Interviewer: Which surface of the target, a HicB-like antitoxin domain from the Terrabacteria group, does this antibody Fv cover?

Target: MMKWRVVLEADAETGDWSVWCPELPGCVSAGETEEEALENIREAIALYLEPDPIELKSGAILREVSVG

Starting heavy and light chains: VH: EVQLVQSGAEVKKPGESLRISCKGSGYSFSAFPFEWVRQMPGKGLEWMGDIYPIDGFITYSPSFQGHVTISADKSISTAYLQWSSLKASDTAMYYCARYFVFKDKPFGYWGQGTLVTVSS VL: DIVMTQTPLSLPVTPGEPASISCKSSQSLLSSRKSQRQLTWYLQKPGQSPQLLIYWVSNRASGVPDRFSGSGSGTDFTLKISRVEAEDVGVYYCQNRSIYSKTFGQGTKLEIK

Designer: The heavy chain covers strands and a loop, including W20, P25, G26, V28 and A30, bordered by acidic residues. The light chain meets a helix end at L47 and Y48, and the acidic loop beyond. Numbering is sequential along each chain, and residues not marked heavy or light are the target's. All structures and binding changes here are computed, with no measurement to confirm them.

Interviewer: I'm tempted to drop heavy S30→T. Would I miss a better binder?

Designer: No, predicted binding is about the same. Like serine, threonine only grazes E9 and S18. The starting design remains our template, the best so far.

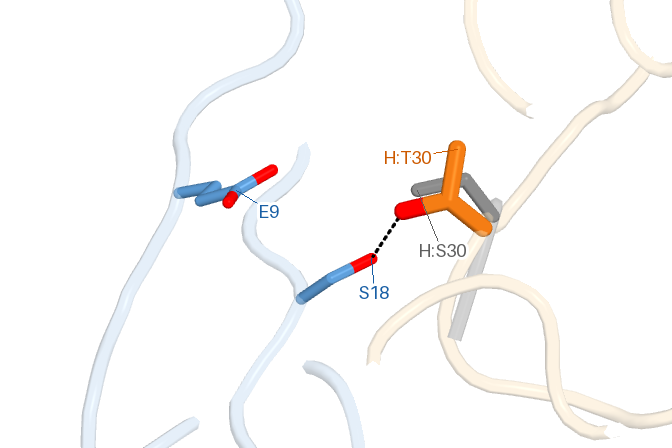
Heavy S30→T near E9 and S18, with the old side chain gray, the new one orange and target residues blue. These views use one predicted model apiece and draw its polar contacts as dashes; a bond that most other predictions lack is treated as absent in the text.

Interviewer: Sort heavy S30→G with heavy F102→D into a bin: stronger, weaker or unchanged.

Designer: Weaker, by prediction. Glycine hardly reaches D11 and S18. Aspartate hydrogen-bonds to N40 but gives up the phenylalanine's contact with A30, G31 and E32. That trade may be costly, though the two mutations can't be separated.

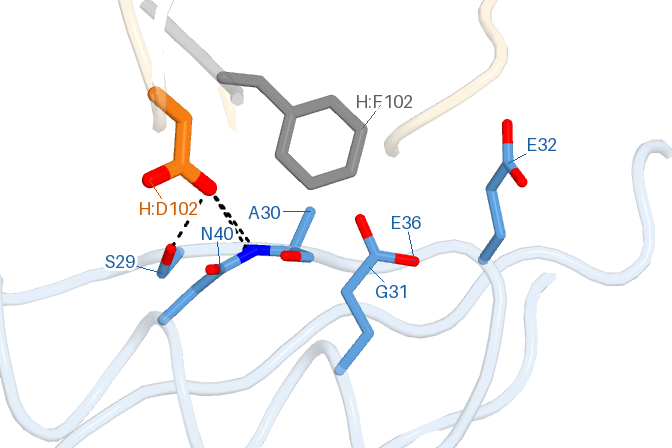
Heavy F102→D with A30, G31, E32 and N40.

Interviewer: Would heavy S30→K hurt the binder's grip?

Designer: No, it should improve it. Where serine scarcely met the target, lysine forms a salt bridge with D11, and heavy I54 gains contact with V28. A long, positive side chain seems to suit this acidic edge. This mutant becomes the template.

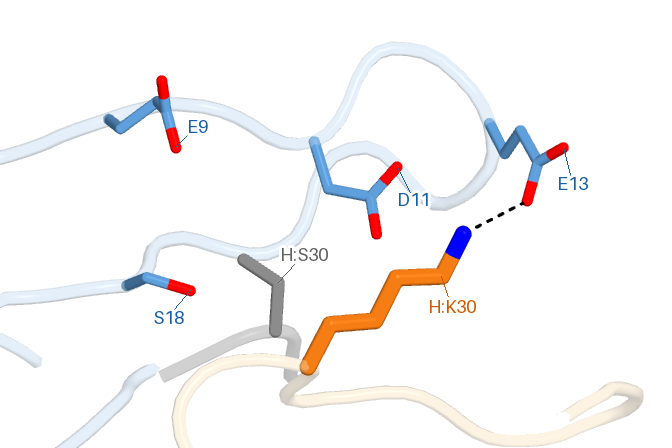
Heavy S30→K with E9, D11, E13 and S18.

Interviewer: How does heavy Y52→T bind compared with the template?

Designer: About equally in the prediction, so tyrosine stays. Threonine still rests against G26 and V28, suggesting the ring is dispensable. A few other contacts go, including heavy K74's salt bridge with E9, without evident cost.

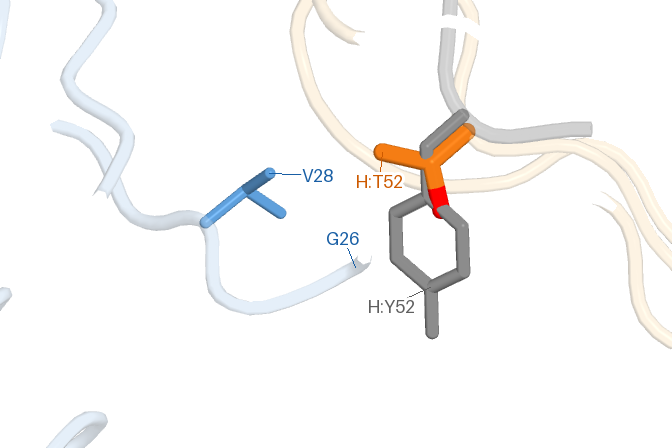
Heavy Y52→T beside G26 and V28.

Interviewer: Is heavy I54→W with light I99→H likely to gain or lose affinity?

Designer: Likely to lose it. Tryptophan keeps W20 and hydrogen-bonds to E9, but loses isoleucine's contacts with S18 and V28. Histidine keeps G26 and Y48 and adds a hydrogen bond to the P25 backbone. Perhaps the new bonds don't repay the altered packing, but either mutation could be responsible.

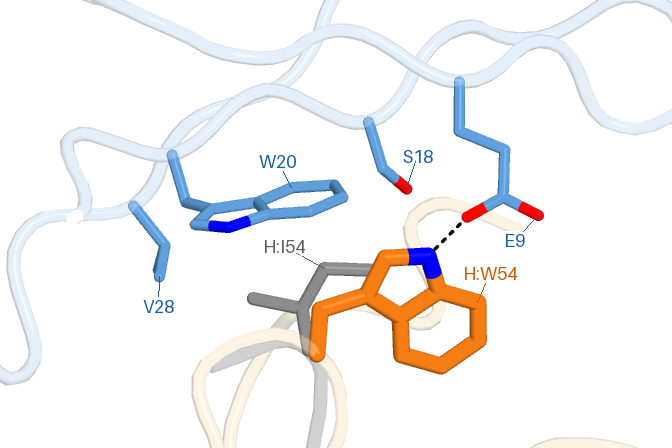
Heavy I54→W among E9, S18, W20 and V28.

Interviewer: With heavy Y52→D and heavy F57→K, would binding get stronger?

Designer: No, it is predicted to weaken sharply. The original rings cover P25, G26 and V28. The mutant has no reliable modelled placement, so I can't describe new contacts, but charges plausibly suit this nonpolar patch poorly.

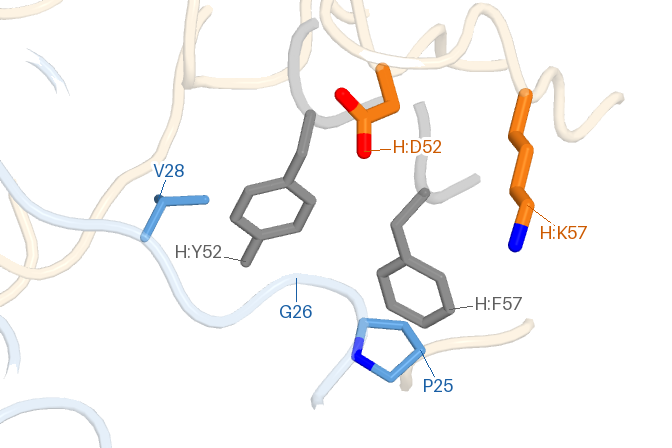
Heavy Y52→D and heavy F57→K with P25, G26 and V28.

Interviewer: Would dropping heavy I54→V with heavy D55→Q mean missing a better binder?

Designer: No, computed binding is about level. Valine keeps W20 but loses S18 and V28. Glutamine retains aspartate's W20 contact and G26 backbone hydrogen bond, touches P25, and adds bonds to the C21 and L24 backbones. Gains and losses may cancel, and the template stands.

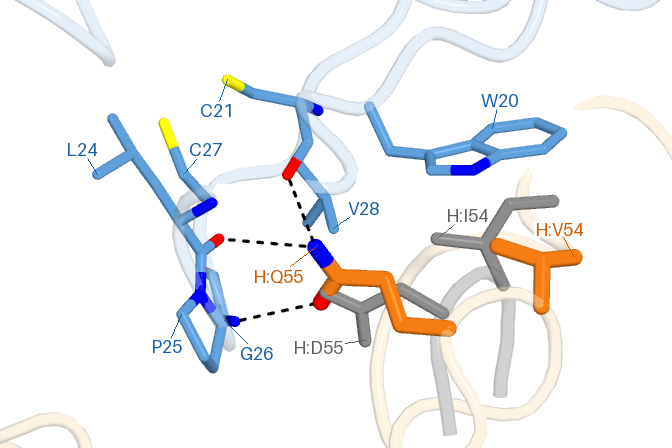
Heavy I54→V and heavy D55→Q with W20, C21, L24, G26 and V28.

Interviewer: Which bin takes heavy Y52→D alone?

Designer: Much weaker, as predicted, and again the complex can't be modelled with confidence. So this mutation suffices for a large decline. Since threonine is tolerated against G26 and V28, I suspect the cost is burying a negative charge.

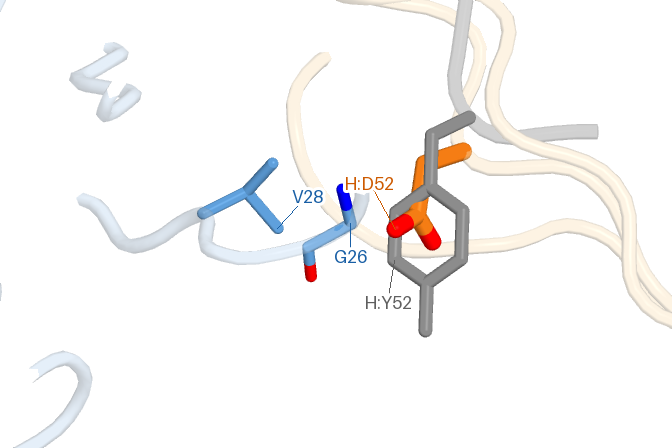
Heavy Y52→D with G26 and V28.

Interviewer: Would heavy V101→E with heavy F102→L hurt the grip?

Designer: Yes, it is expected to. Neither valine nor glutamate holds a steady contact. Leucine keeps A30 but loses G31, while heavy K103 trades its salt bridges with E32 and E36 for one with E39. The shifted contacts, or added negative charge near an acidic target, could explain it.

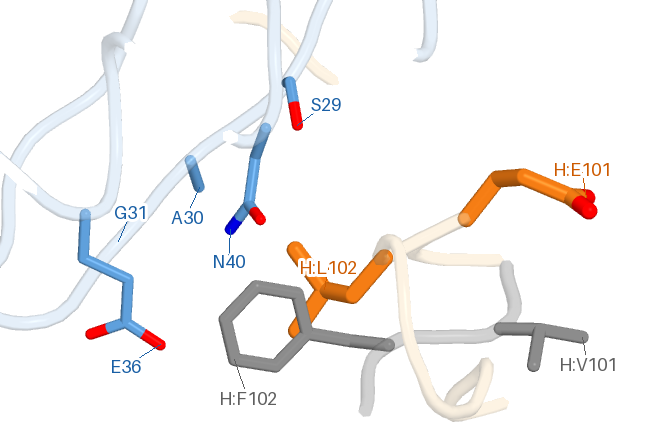
Heavy V101→E and heavy F102→L with A30, G31 and E36.

Interviewer: Describe how light K34→V binds relative to the template.

Designer: More weakly, in the model. Lysine lies against L47, Y48 and E50, hydrogen-bonds to the Y48 and E50 backbones, and forms a salt bridge with D52. Valine, short and uncharged, merely brushes L47.

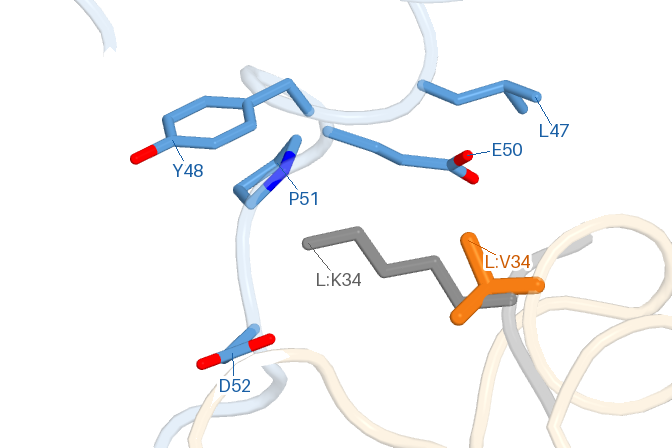
Light K34→V with L47, Y48, E50 and D52.

Interviewer: Should heavy A31→Y with heavy F102→I gain or lose affinity?

Designer: It probably loses. Tyrosine keeps S18 and hydrogen-bonds to E9, but gives up alanine's V28 contact. Isoleucine leaves A30 and G31 for N40. Heavy I54 also loses V28, and heavy F57 loses G26, so poorer coverage of the nonpolar patch may be the cause.

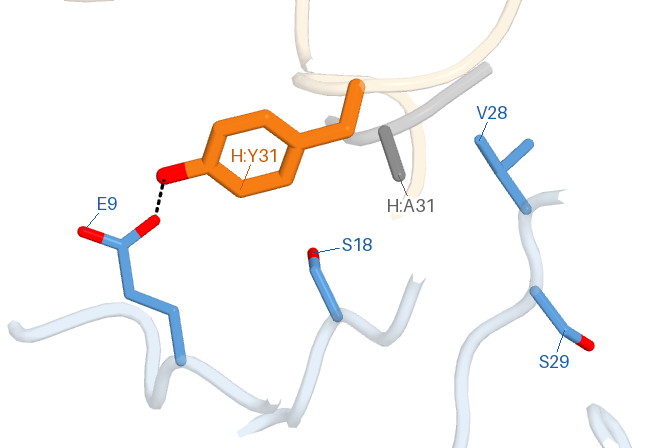
Heavy A31→Y with E9, S18 and V28.

Interviewer: If the binder carried heavy F57→R and light L30→Q, would binding strengthen?

Designer: No, the prediction is weaker. Arginine still covers P25 and G26, but glutamine loses leucine's contact with P53, and light I99 loses G26. Both mutations put polar groups where nonpolar ones met prolines, so either might contribute.

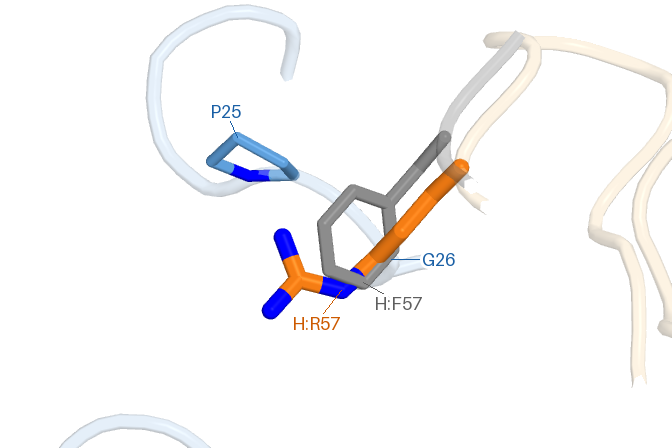
Heavy F57→R beside P25 and G26.

Interviewer: I'm tempted to drop light K34→Y. Would I miss anything?

Designer: No, predicted binding declines. Tyrosine only skims L47 and E50, without lysine's backbone hydrogen bonds or D52 salt bridge. Taken with valine, this suggests that bulk can't replace a flexible, positively charged side chain.

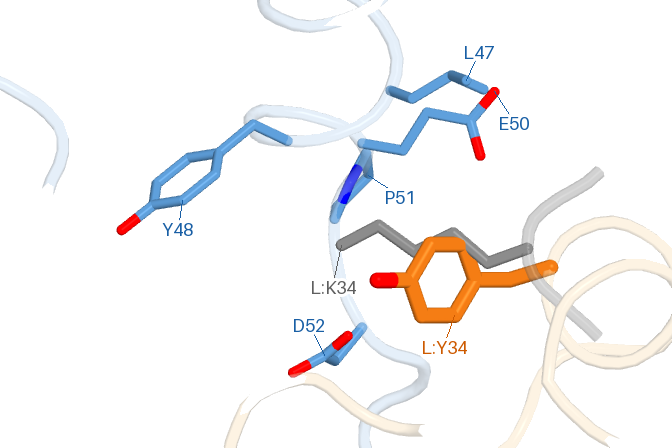
Light K34→Y with L47, Y48, E50 and D52.

Interviewer: Sort heavy F29→V with heavy I54→E.

Designer: It goes in the weaker bin, computationally. Valine keeps A30 but loses D16. Glutamate keeps W20, loses S18 and V28, and sits close to the like-charged E9. Repulsion is plausible, though neither mutation is isolated.

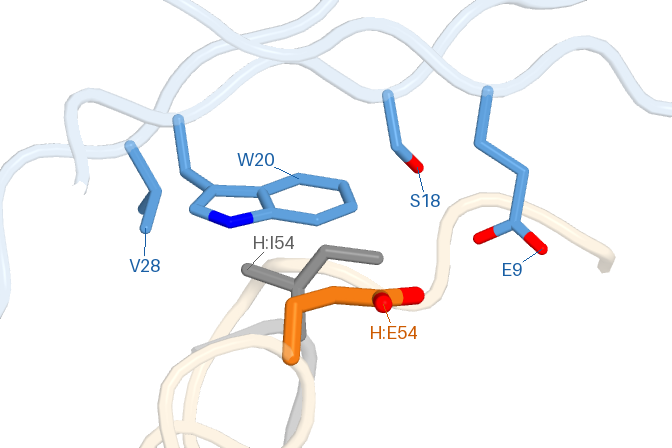
Heavy I54→E with E9, S18, W20 and V28.

Interviewer: Would heavy A31→P with light Q38→R hurt the grip?

Designer: No, the model has it improving. Proline keeps alanine's contacts with S18 and V28 and may stiffen the loop. Arginine forms a salt bridge with D52, where glutamine had no lasting contact. Heavy K103 loses E32 and light I99 loses G26. I can't divide the credit, and both mutations enter the template.

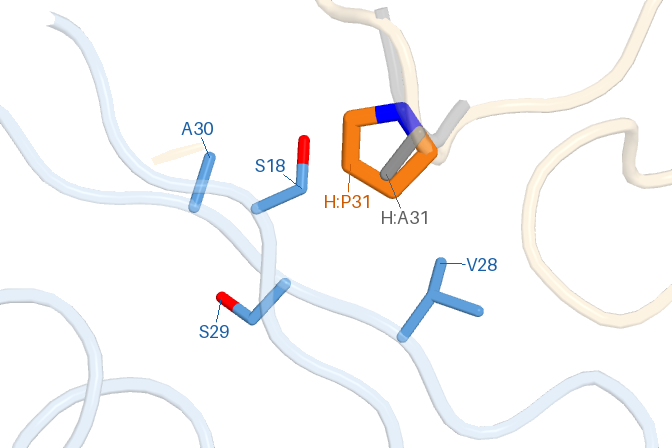
Heavy A31→P with S18, V28, S29 and A30.

Interviewer: How does light L29→F with light S35→G compare with that template?

Designer: It is predicted to bind more tightly, and both carry forward. Neither new residue steadily touches the target; leucine didn't either, and serine only grazed P53. Elsewhere, light Q27 meets P53, heavy S28 meets D16 and heavy K103 regains E32, while light R38 loses its D52 salt bridge. The loop may be reshaped, but direct contacts don't explain the gain.

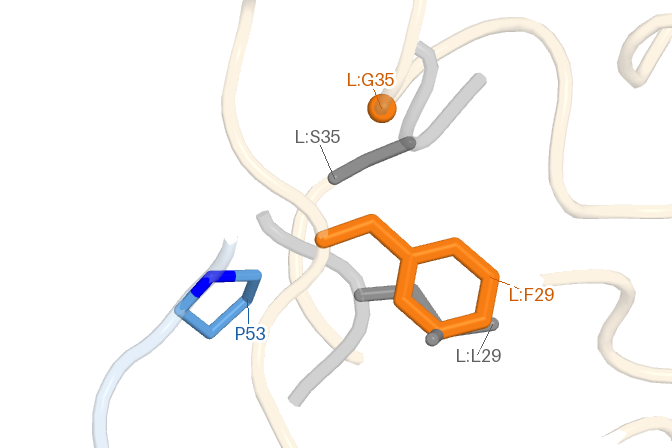
Light L29→F and light S35→G with P53.

Interviewer: Which design is best overall?

Designer: That last mutant, carrying heavy S30→K and A31→P with light L29→F, S35→G and Q38→R. It is predicted to bind far better than the start, with a confidently modelled interface.

Final chains: VH: EVQLVQSGAEVKKPGESLRISCKGSGYSFKPFPFEWVRQMPGKGLEWMGDIYPIDGFITYSPSFQGHVTISADKSISTAYLQWSSLKASDTAMYYCARYFVFKDKPFGYWGQGTLVTVSS VL: DIVMTQTPLSLPVTPGEPASISCKSSQSFLSSRKGQRRLTWYLQKPGQSPQLLIYWVSNRASGVPDRFSGSGSGTDFTLKISRVEAEDVGVYYCQNRSIYSKTFGQGTKLEIK

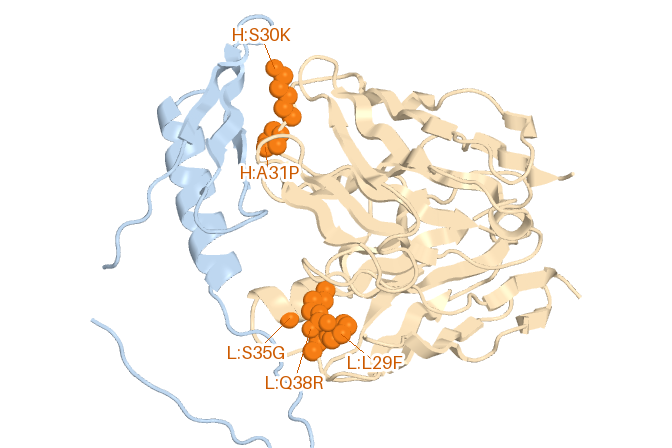
The final complex, with the target pale blue, the binder pale orange and side chains that differ from the start as orange spheres.

Interviewer: So what does this target want from a binder?

Designer: The predictions favor positive side chains reaching its acidic rim: heavy K30 at D11, heavy K103 at E32 and E36, light R33 at E43 and E50, and especially light K34, which pairs with D52 and bonds to the nearby backbone.

Over the center, they favor uncharged packing: a compact residue at heavy 31, tyrosine or threonine at heavy 52, and an aliphatic one at heavy 54. Heavy F32 covers V28 through A30. Heavy F57, heavy F102 and light L30 seem worth keeping, although they change only in paired mutants.

They argue against aspartate at heavy 52, valine or tyrosine at light 34 and, less certainly, an acidic side chain near E9 or trading nonpolar packing for an extra hydrogen bond.